Side-chain changes in a nanobody against a fungal tRNA pseudouridine(55) synthase

A lone tryptophan, the only one in the target sequence, marked a site made mostly of strands, where hydrophobic side chains mingled with acidic ones. The target was tRNA pseudouridine(55) synthase from Kickxellomycotina, possibly just one domain of it, and the binder was a nanobody. Every structure and outcome here was computed, and nothing was measured in a laboratory.

Target sequence: MKTYSCLIWVNYPISPEKLQSLEKYINEPLVLDQNTPIRVLHRRSPGIRKKTIYSMKLTHLEGLFYQLVLTTQAGTYIKEFVHGDVGRTEPSLRSLIDNQTADIFELDVIDIDLEFP

Starting nanobody: QVQLQESGGGLVQAGGSLRVSCAASGRSISRFVNAWFRQAPGKEREFLAAMNRDGTTKYGDSVRGRFTISRDYAKNSVDLQLDGLRPEDTAVYYCAAFRLPTSPGSFGLDKYWGQGTQVTVSS

This is the structural model for those sequences.
């Protein structure tokens, strides 16, 4: 498992009600169907892979910026989880926030050995 | 810490252009996400533009195509070119520098703000 801290930009503010509705994913795993990202198709075989987001927390920071903290299965494509890769990653953060545009603006790997309940 | 100071504000006629600049001291601008916001009287602070550490930019919808964020690494400054100005662009313009904490268990955003520079657009 790897933990990421992401600075997310969205095109419009996410409502407080929507943010609250996402809090269940702090403890509820989310399984993705992730096509090979368009950006890596030149060097990776096409295909759909199941990947698990073990924990996800989204918090407002400033303006259109949010912090997304993820704990994921190894080999998960984080950028594509955020922006949806034109529907090639489902679900995505974008789809979970009513298809608002969302994009990773900064990404840091937090090298934490955490176990979730 | 980083200190930020805006300059270049002033009075300009509608349709005109202006360049506001954000000089940083204490740290290189390259270590931060750099952003511009504005606030008109009685309104909430509005996001205008940002540039991440890799040079990727984002713009607010109200200013897309008219405003351009850029960096001058030699001057350690972050600039915002304001084109096609309208009276509704009248506001105090603030620059900001943001950094995510990377320490385990840390949460939030380190935020550094300038004092603001007034831009006034007359008809």
């Amino acid at each position: 498992m790897k933990t990421y801290s992401c600075l997310i930009w969205v095109n419009y503010p996410i409502s407080p009600e929507k943010l609250q509705s996402l809090e269940k994913y702090i403890n509820e795993p989310l399984v993705l169907d992730q096509n090979t990202p368009i950006r890596v198709l030149h060097r990776r075989s096409p295909g759909i892979r199941k990947k698990t987001i073990y924990s996800m927390k989204l918090t407002h920071l400033e303006g259109l910026f949010y912090q997304l903290v993820l704990t994921t299965q190894a080999g998960t494509y984080i950028k594509e989880f955020v922006h949806g890769d034109v529907g090639r990653t489902e679900p995505s953060l974008r789809s979970l926030i009513d298809n608002q545009t969302a994009d990773i603006f900064e990404l840091d790997v937090i090298d934490i050995d955490l176990e979730f309940p | 810490q980083v200190q930020l100071q805006e300059s270049g504000g002033g009075l300009v006629q509608a349709g005109g252009s202006l360049r506001v600049s954000c000089a940083a001291s204490g740290r290189s601008i390259s270590r931060f996400v750099n952003a511009w916001f504005r606030q008109a009287p009685g309104k909430e602070r509005e996001f205008l533009a940002a540039m991440n550490r890799d040079g990727t930019t984002k713009y607010g919808d109200s200013v897309r195509g008219r405003f351009t964020i850029s960096r001058d690494y030699a001057k350690n400054s972050v600039d915002l070119q304001l084109d096609g100005l309208r009276p509704e662009d009248t506001a105090v313009y603030y620059c900001a520098a943001f950094r995510l904490p990377t320490s385990p268990g840390s949460f939030g955003l380190d935020k550094y703000w300038g004092q603001g520079t007034q831009v006034t657009v007359s008809s």

Numbering ran sequentially along each chain, with no antibody scheme. At the start, the binder's framework Phe47 and CDR2 Lys58 lay against that tryptophan, Trp9. CDR2 also covered target Phe105 and Glu106, while CDR3 reached from Leu61 and Glu62 across Leu7 to Asp108. Each variant was built on and compared with the reference, meaning the best design up to that point.

P104R replaced a CDR3 proline that grazed target Ile110 and Ile112. Predicted binding was stronger, and the variant became the reference. Arg104 made no steady contact with the target, so the contacts did not explain the gain. Removing proline may have freed the loop.

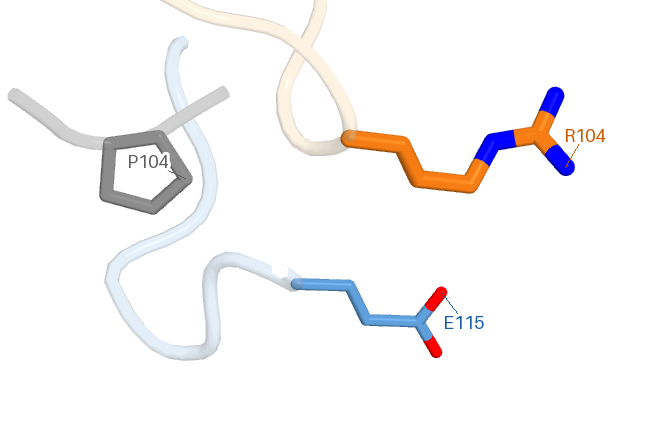
P104R near target Glu115, with the old binder laid onto the new pose, the old side chain in gray, the new one in orange and target residues in blue. Each close-up shows one of several predicted models, with close polar atoms joined by dashes; the text counts only contacts that most of the models share.

K111R altered a CDR3 lysine that hydrogen-bonded to the backbone of target Leu61 and formed a salt bridge with Glu62. The change was expected to hurt. Arginine kept the salt bridge but lost the hydrogen bond, and binder Phe47 and Lys58 lost packing on Trp9 and Asp103, respectively. In this loop context, the bulkier cation may have shifted the binder.

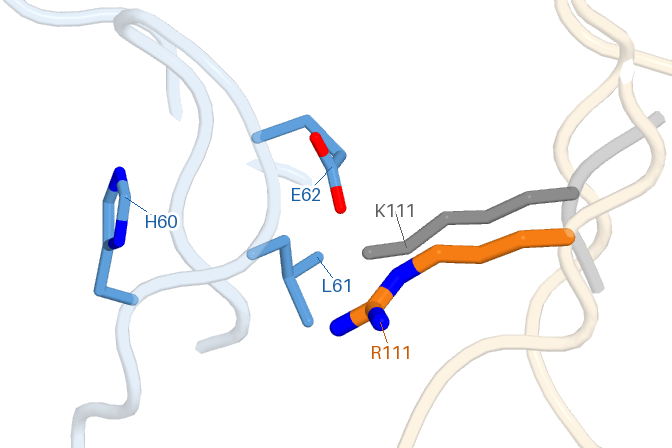
K111R beside target His60, Leu61 and Glu62.

Y59R + T102V changed a CDR2 tyrosine at the fringe of target Trp9 and a CDR3 threonine with no steady contact. The pair underperformed in silico. Arg59 only brushed Trp9, Val102 only brushed Asp108, and binder Phe47 came off Trp9. Neither change could be blamed alone.

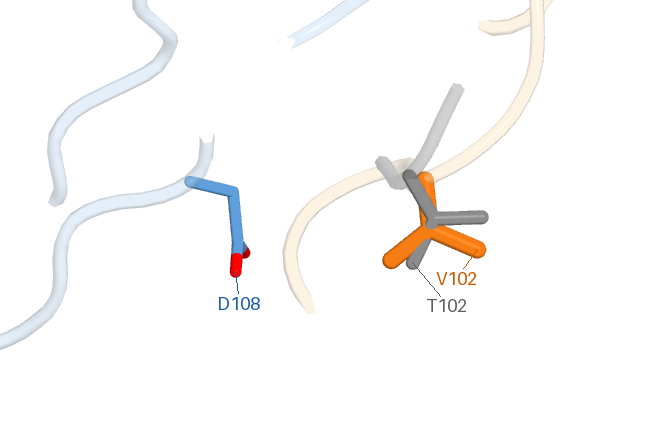
T102V beside target Asp108.

F107P exchanged a CDR3 phenylalanine that rested on target Ile110. Predicted binding was about the same, and the reference stayed. Pro107 made only a glancing contact with Gln67, which suggested that the aromatic ring had contributed little.

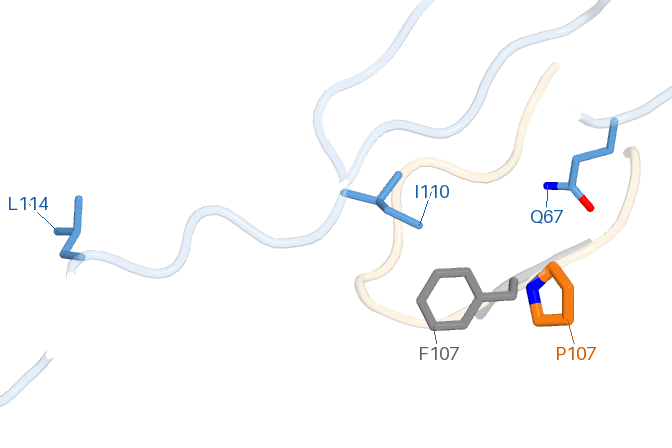
F107P among target Gln67, Ile110 and Leu114.

G108T added a side chain to a CDR3 glycine that was just in reach of target Gln67. The result was a predicted loss. Threonine touched Gln67 no better. Binder Leu100 and Pro101 gained packing, but Phe47 left Trp9, Lys58 stopped packing on Asp103, and Lys111 lost its bond to Leu61. The loop may have needed glycine's small size or backbone freedom.

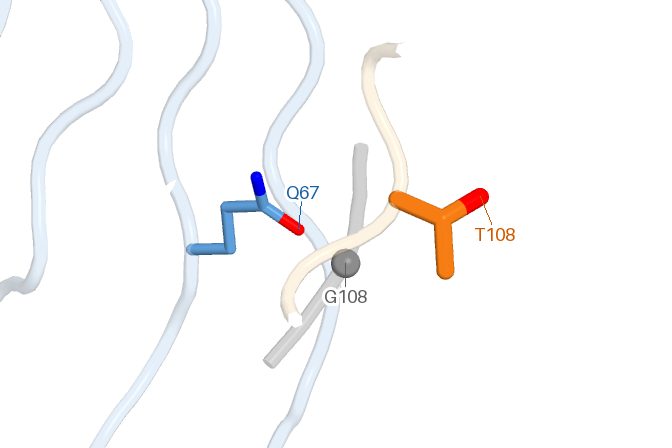
G108T beside target Gln67.

F107P + L109F + K111R changed three CDR3 residues: the phenylalanine on target Ile110, a leucine on Leu61, and the lysine holding Leu61 and Glu62. Together they were expected to reduce affinity. Yet Pro107 formed a backbone hydrogen bond to Gln67, Phe109 covered both Leu7 and Leu61, and Arg111 kept both of lysine's polar links. These contacts gave no clear reason for the loss.

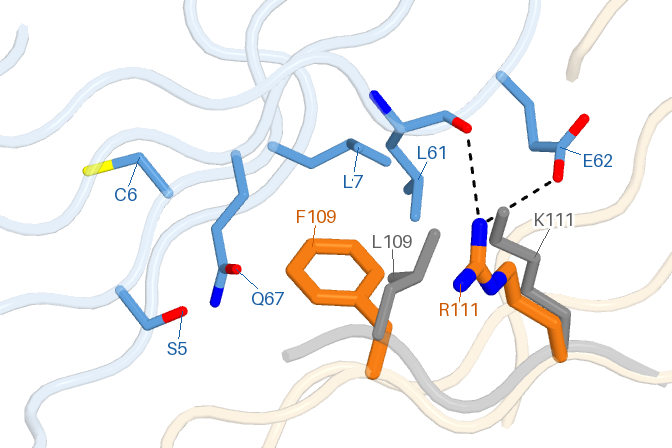
K111R and L109F near target Leu7, Leu61, Glu62 and Gln67.

R104Q + F107W + G108N, all in CDR3, replaced an arginine without steady contacts, the phenylalanine on target Ile110 and the glycine near Gln67. Predicted binding was weaker. Trp107 reached Thr3 and Val69 and bonded to Gln67 through its backbone, while the other two barely met the target. The same contacts with Trp9, Asp103 and Leu61 disappeared as with G108T, hinting that the loss of glycine was involved again.

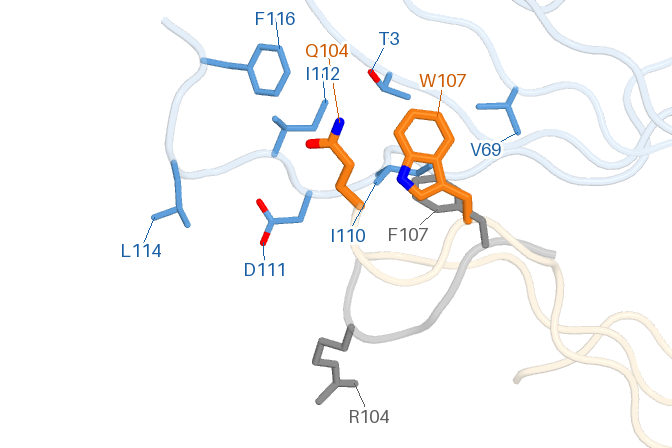
F107W and R104Q near target Thr3, Val69, Ile110, Asp111 and Ile112.

V33F enlarged a CDR1 valine that sat against target Leu7, Phe105 and Glu106. This variant underperformed in silico. The ring retained Leu7 and Phe105, but neither it nor binder Arg53 packed on Glu106. The space probably suited a compact side chain.

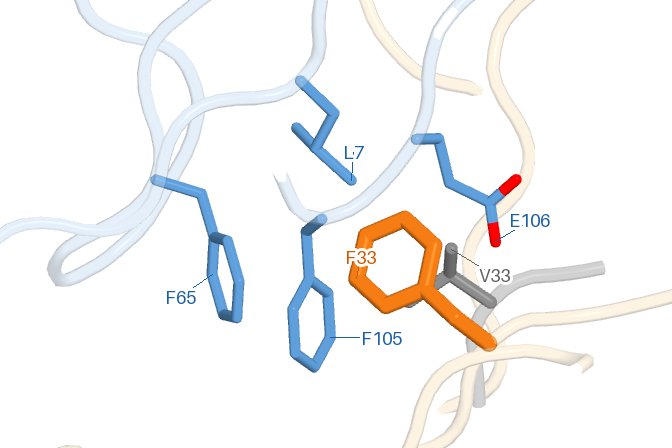
V33F among target Leu7, Phe65, Phe105 and Glu106.

P101V + L109F + K111R changed a CDR3 proline that skimmed target Asp108, the leucine on Leu61, and the lysine holding Leu61 and Glu62. The combination was expected to enhance affinity and became the reference. Val101 had no steady contact, Phe109 spanned Leu7 and Leu61, and Arg111 held both polar links. Binder Leu100 gained a backbone hydrogen bond to Glu106 and Thr102 bonded to Asp108, while Asn52 and Arg53 lost hydrogen bonds to Phe105 and Glu106. Since L109F + K111R had fared worse alongside F107P, their value seemed to depend on the rest of the loop.

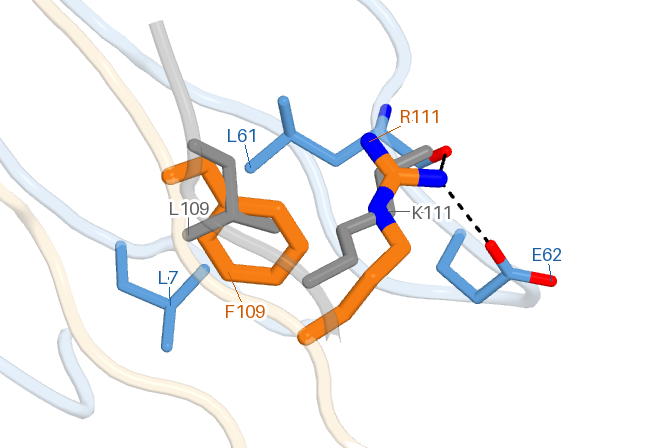
K111R and L109F against target Leu7, Leu61 and Glu62.

R53H + L100I + T102R involved the CDR2 arginine paired with target Glu106, the CDR3 leucine lying across Ser5, Cys6, Leu7 and Glu106, and the threonine bonded to Asp108. The set was expected to hurt. Ile100 preserved leucine's contacts and Arg102 formed a salt bridge with Asp108, but His53 offered Glu106 a hydrogen bond in place of a salt bridge. That trade may have been costly, though no variant isolated it.

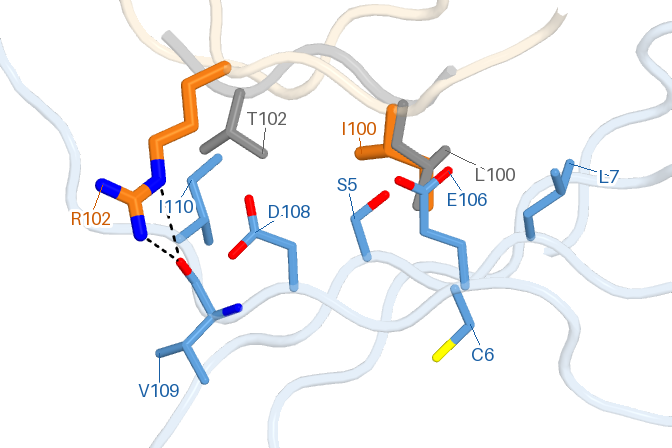
L100I and T102R near target Ser5, Cys6, Leu7, Glu106, Asp108 and Val109.

F32Y added a hydroxyl to a CDR1 phenylalanine that had no steady target contact. Predicted binding was essentially unchanged, and the change was not kept. Tyr32 also stayed clear of the target, so the hydroxyl presumably had no partner there.

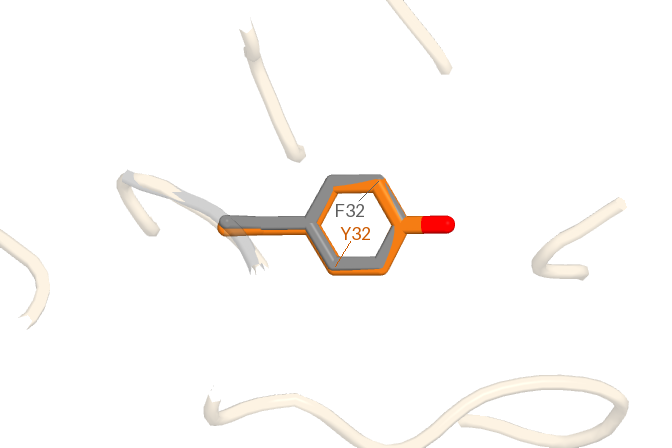
F32Y, with no target residue close enough to be drawn.

K58F + G108Q + R111V changed the CDR2 lysine that lay on target Trp9 and Phe105 and paired with Asp103, the glycine near Gln67, and the arginine holding Leu61 and Glu62. A large predicted loss followed. The complex could not be placed with confidence, so no new contacts could be read. Removing two cations that each met a target acid was a plausible cause, as was replacing the glycine.

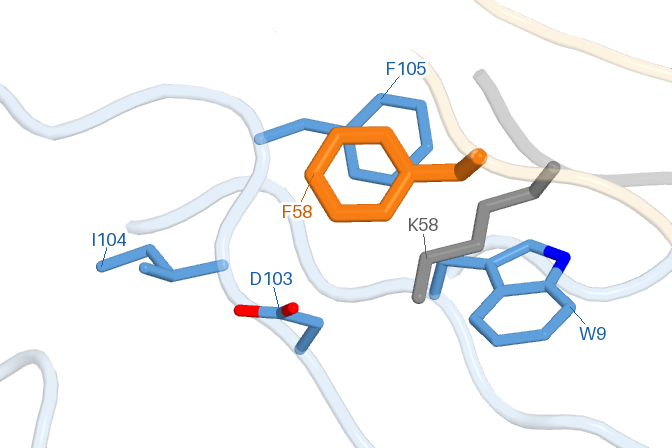
K58F near target Trp9, Asp103, Ile104 and Phe105.

R111Y changed only the CDR3 arginine bonded to the target's Leu61 backbone and Glu62 side chain. Predicted binding was far weaker. Tyrosine found no steady contact, and binder Phe98 also came away from Glu62. This acid apparently called for a flexible, positively charged partner, which a neutral ring could not supply.

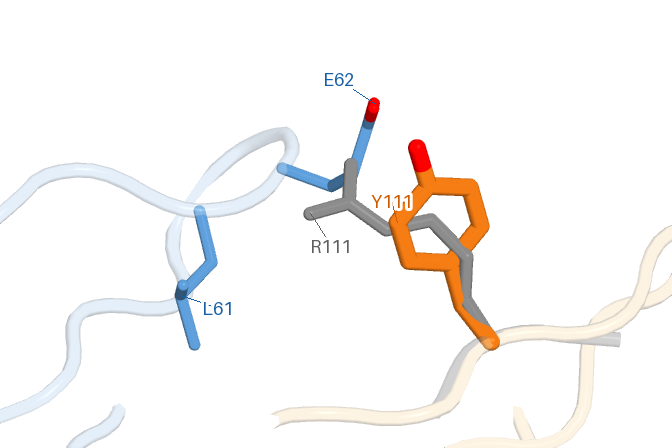
R111Y near target Leu61 and Glu62.

N52I replaced a CDR2 asparagine resting against target Phe105. The change was expected to reduce affinity. Isoleucine still lay on Phe105, but binder Ala50 lost contact with Phe65. The branched side chain may have nudged CDR2, and it could not form the hydrogen bond that asparagine made to the Phe105 backbone in some other designs.

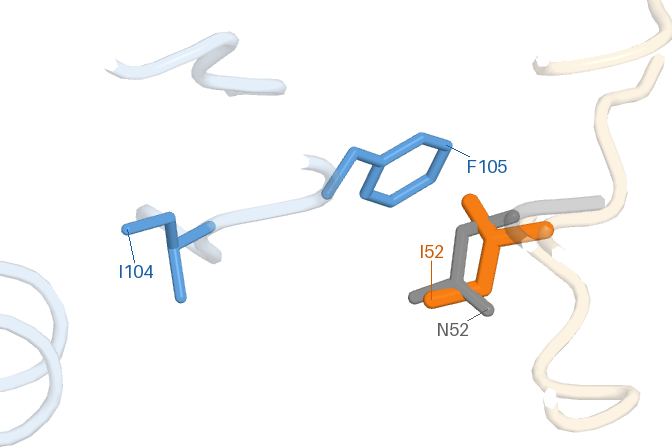
N52I beside target Ile104 and Phe105.

F98M + F109Y changed two CDR3 phenylalanines, the first on target Glu62 and Phe65, the second on Leu7 and Leu61. The pair gave a predicted loss. Met98 kept only Phe65, and Tyr109 only Leu61. Binder Arg111 gained packing on Glu62 but lost its bond to Leu61, and framework Arg45 lost a salt bridge with Glu62. The two nonpolar rings probably fitted this patch better, although their separate roles were unresolved.

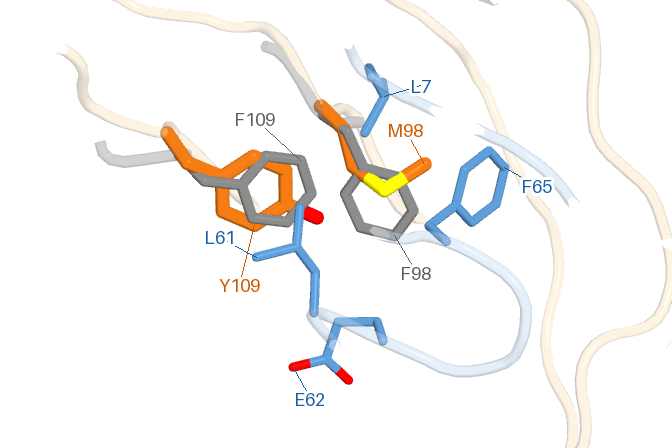
F109Y and F98M among target Leu7, Leu61, Glu62 and Phe65.

D54G + F107P combined a change at a CDR2 aspartate without steady contacts and one at the CDR3 phenylalanine, which now lay on target Thr3, Val69 and Ile110. The variant outperformed in silico and became the reference. Gly54 stayed off the target, and Pro107 retained Val69 and Ile110. Binder Asn52 and Arg53 regained their hydrogen bonds to Phe105 and Glu106, while Leu100 and Thr102 lost theirs to Glu106 and Asp108. Glycine may have relaxed CDR2 or removed an unfavorable charge near an acidic surface. F107P had been neutral earlier, but in a different loop, so the credit stayed with the pair.

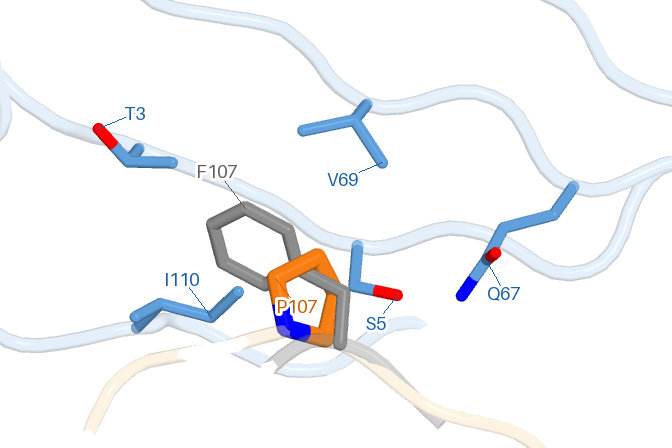
F107P near target Thr3, Ser5, Gln67, Val69 and Ile110.

V33I + G108D changed the CDR1 valine against target Phe105 and Glu106 and the CDR3 glycine near Gln67. The pair was expected to hurt badly. Both new residues made the same contacts as the old ones, leaving the size of the loss unexplained. It did agree with the earlier losses on enlarging either position.

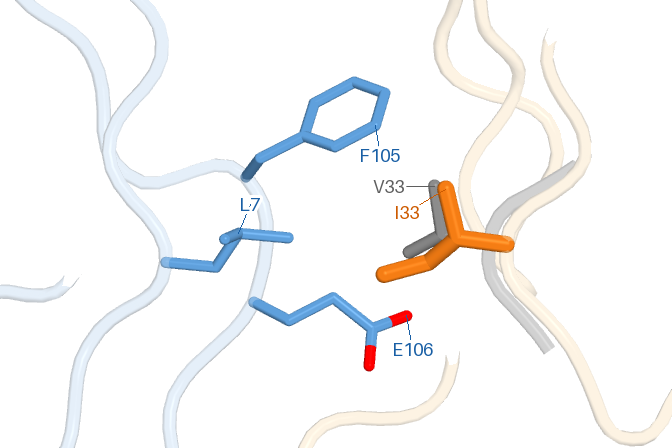
V33I beside target Leu7, Phe105 and Glu106.

L100T shortened the CDR3 leucine that covered target Cys6, Leu7, Glu106 and Asp108. Predicted binding was weaker. Threonine gained a hydrogen bond to Asp108 but gave up that packing, and one polar link was probably poor compensation for a broad nonpolar contact.

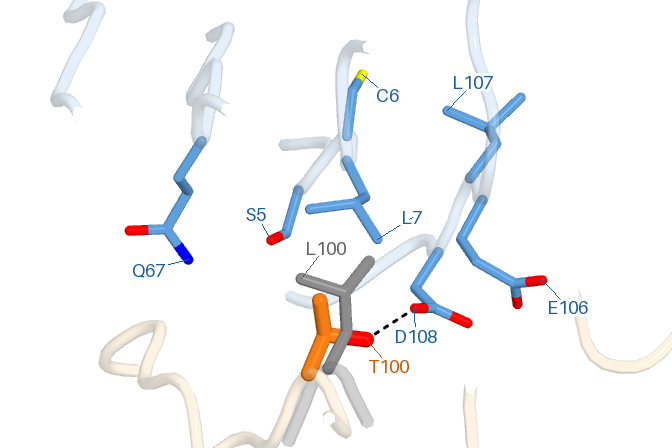
L100T near target Cys6, Leu7, Glu106 and Asp108.

The best design overall carried D54G + P101V + P104R + F107P + L109F + K111R. It far outperformed the starting nanobody in silico, and its interface was predicted with confidence.

Final nanobody: QVQLQESGGGLVQAGGSLRVSCAASGRSISRFVNAWFRQAPGKEREFLAAMNRGGTTKYGDSVRGRFTISRDYAKNSVDLQLDGLRPEDTAVYYCAAFRLVTSRGSPGFDRYWGQGTQVTVSS

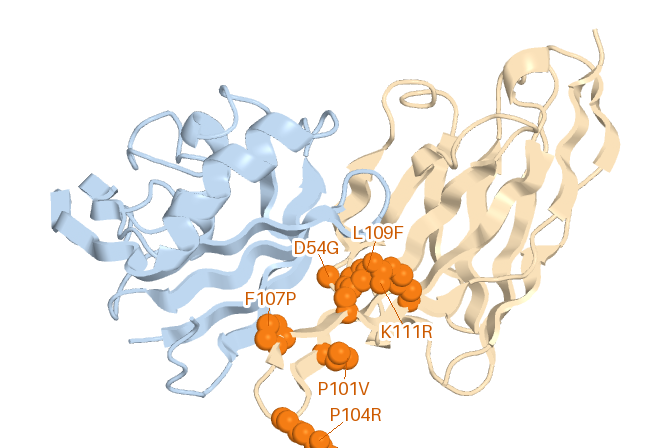
The whole final complex, with the target in pale blue, the binder in pale orange and side chains that differ from the start as orange spheres.

The predictions favored a binder that met the target's acids with cations and covered the hydrophobic surface between them. Binder Arg111 paired with Glu62, Lys58 with Asp103, and Arg53 with Glu106. The evidence was clearest at position 111, where tyrosine caused a large predicted loss and the choice between lysine and arginine depended on the surrounding loop.

For packing, they favored binder Leu100 over target Cys6 and Leu7, Phe109 on Leu7 and Leu61, Phe98 on Glu62 and Phe65, and a compact Val33 and polar Asn52 at Phe105. Framework Phe47 on Trp9 was never changed, but that contact vanished in several weaker-ranked variants. Position 107 did not need an aromatic ring, and positions 54, 101 and 104 changed in improved variants without steadily touching the target, perhaps acting through loop shape.

The predictions argued against removing the paired cations, enlarging Val33, putting a short polar residue at position 100, or replacing Gly108, which lost ground in every variant that tried it, though only once on its own.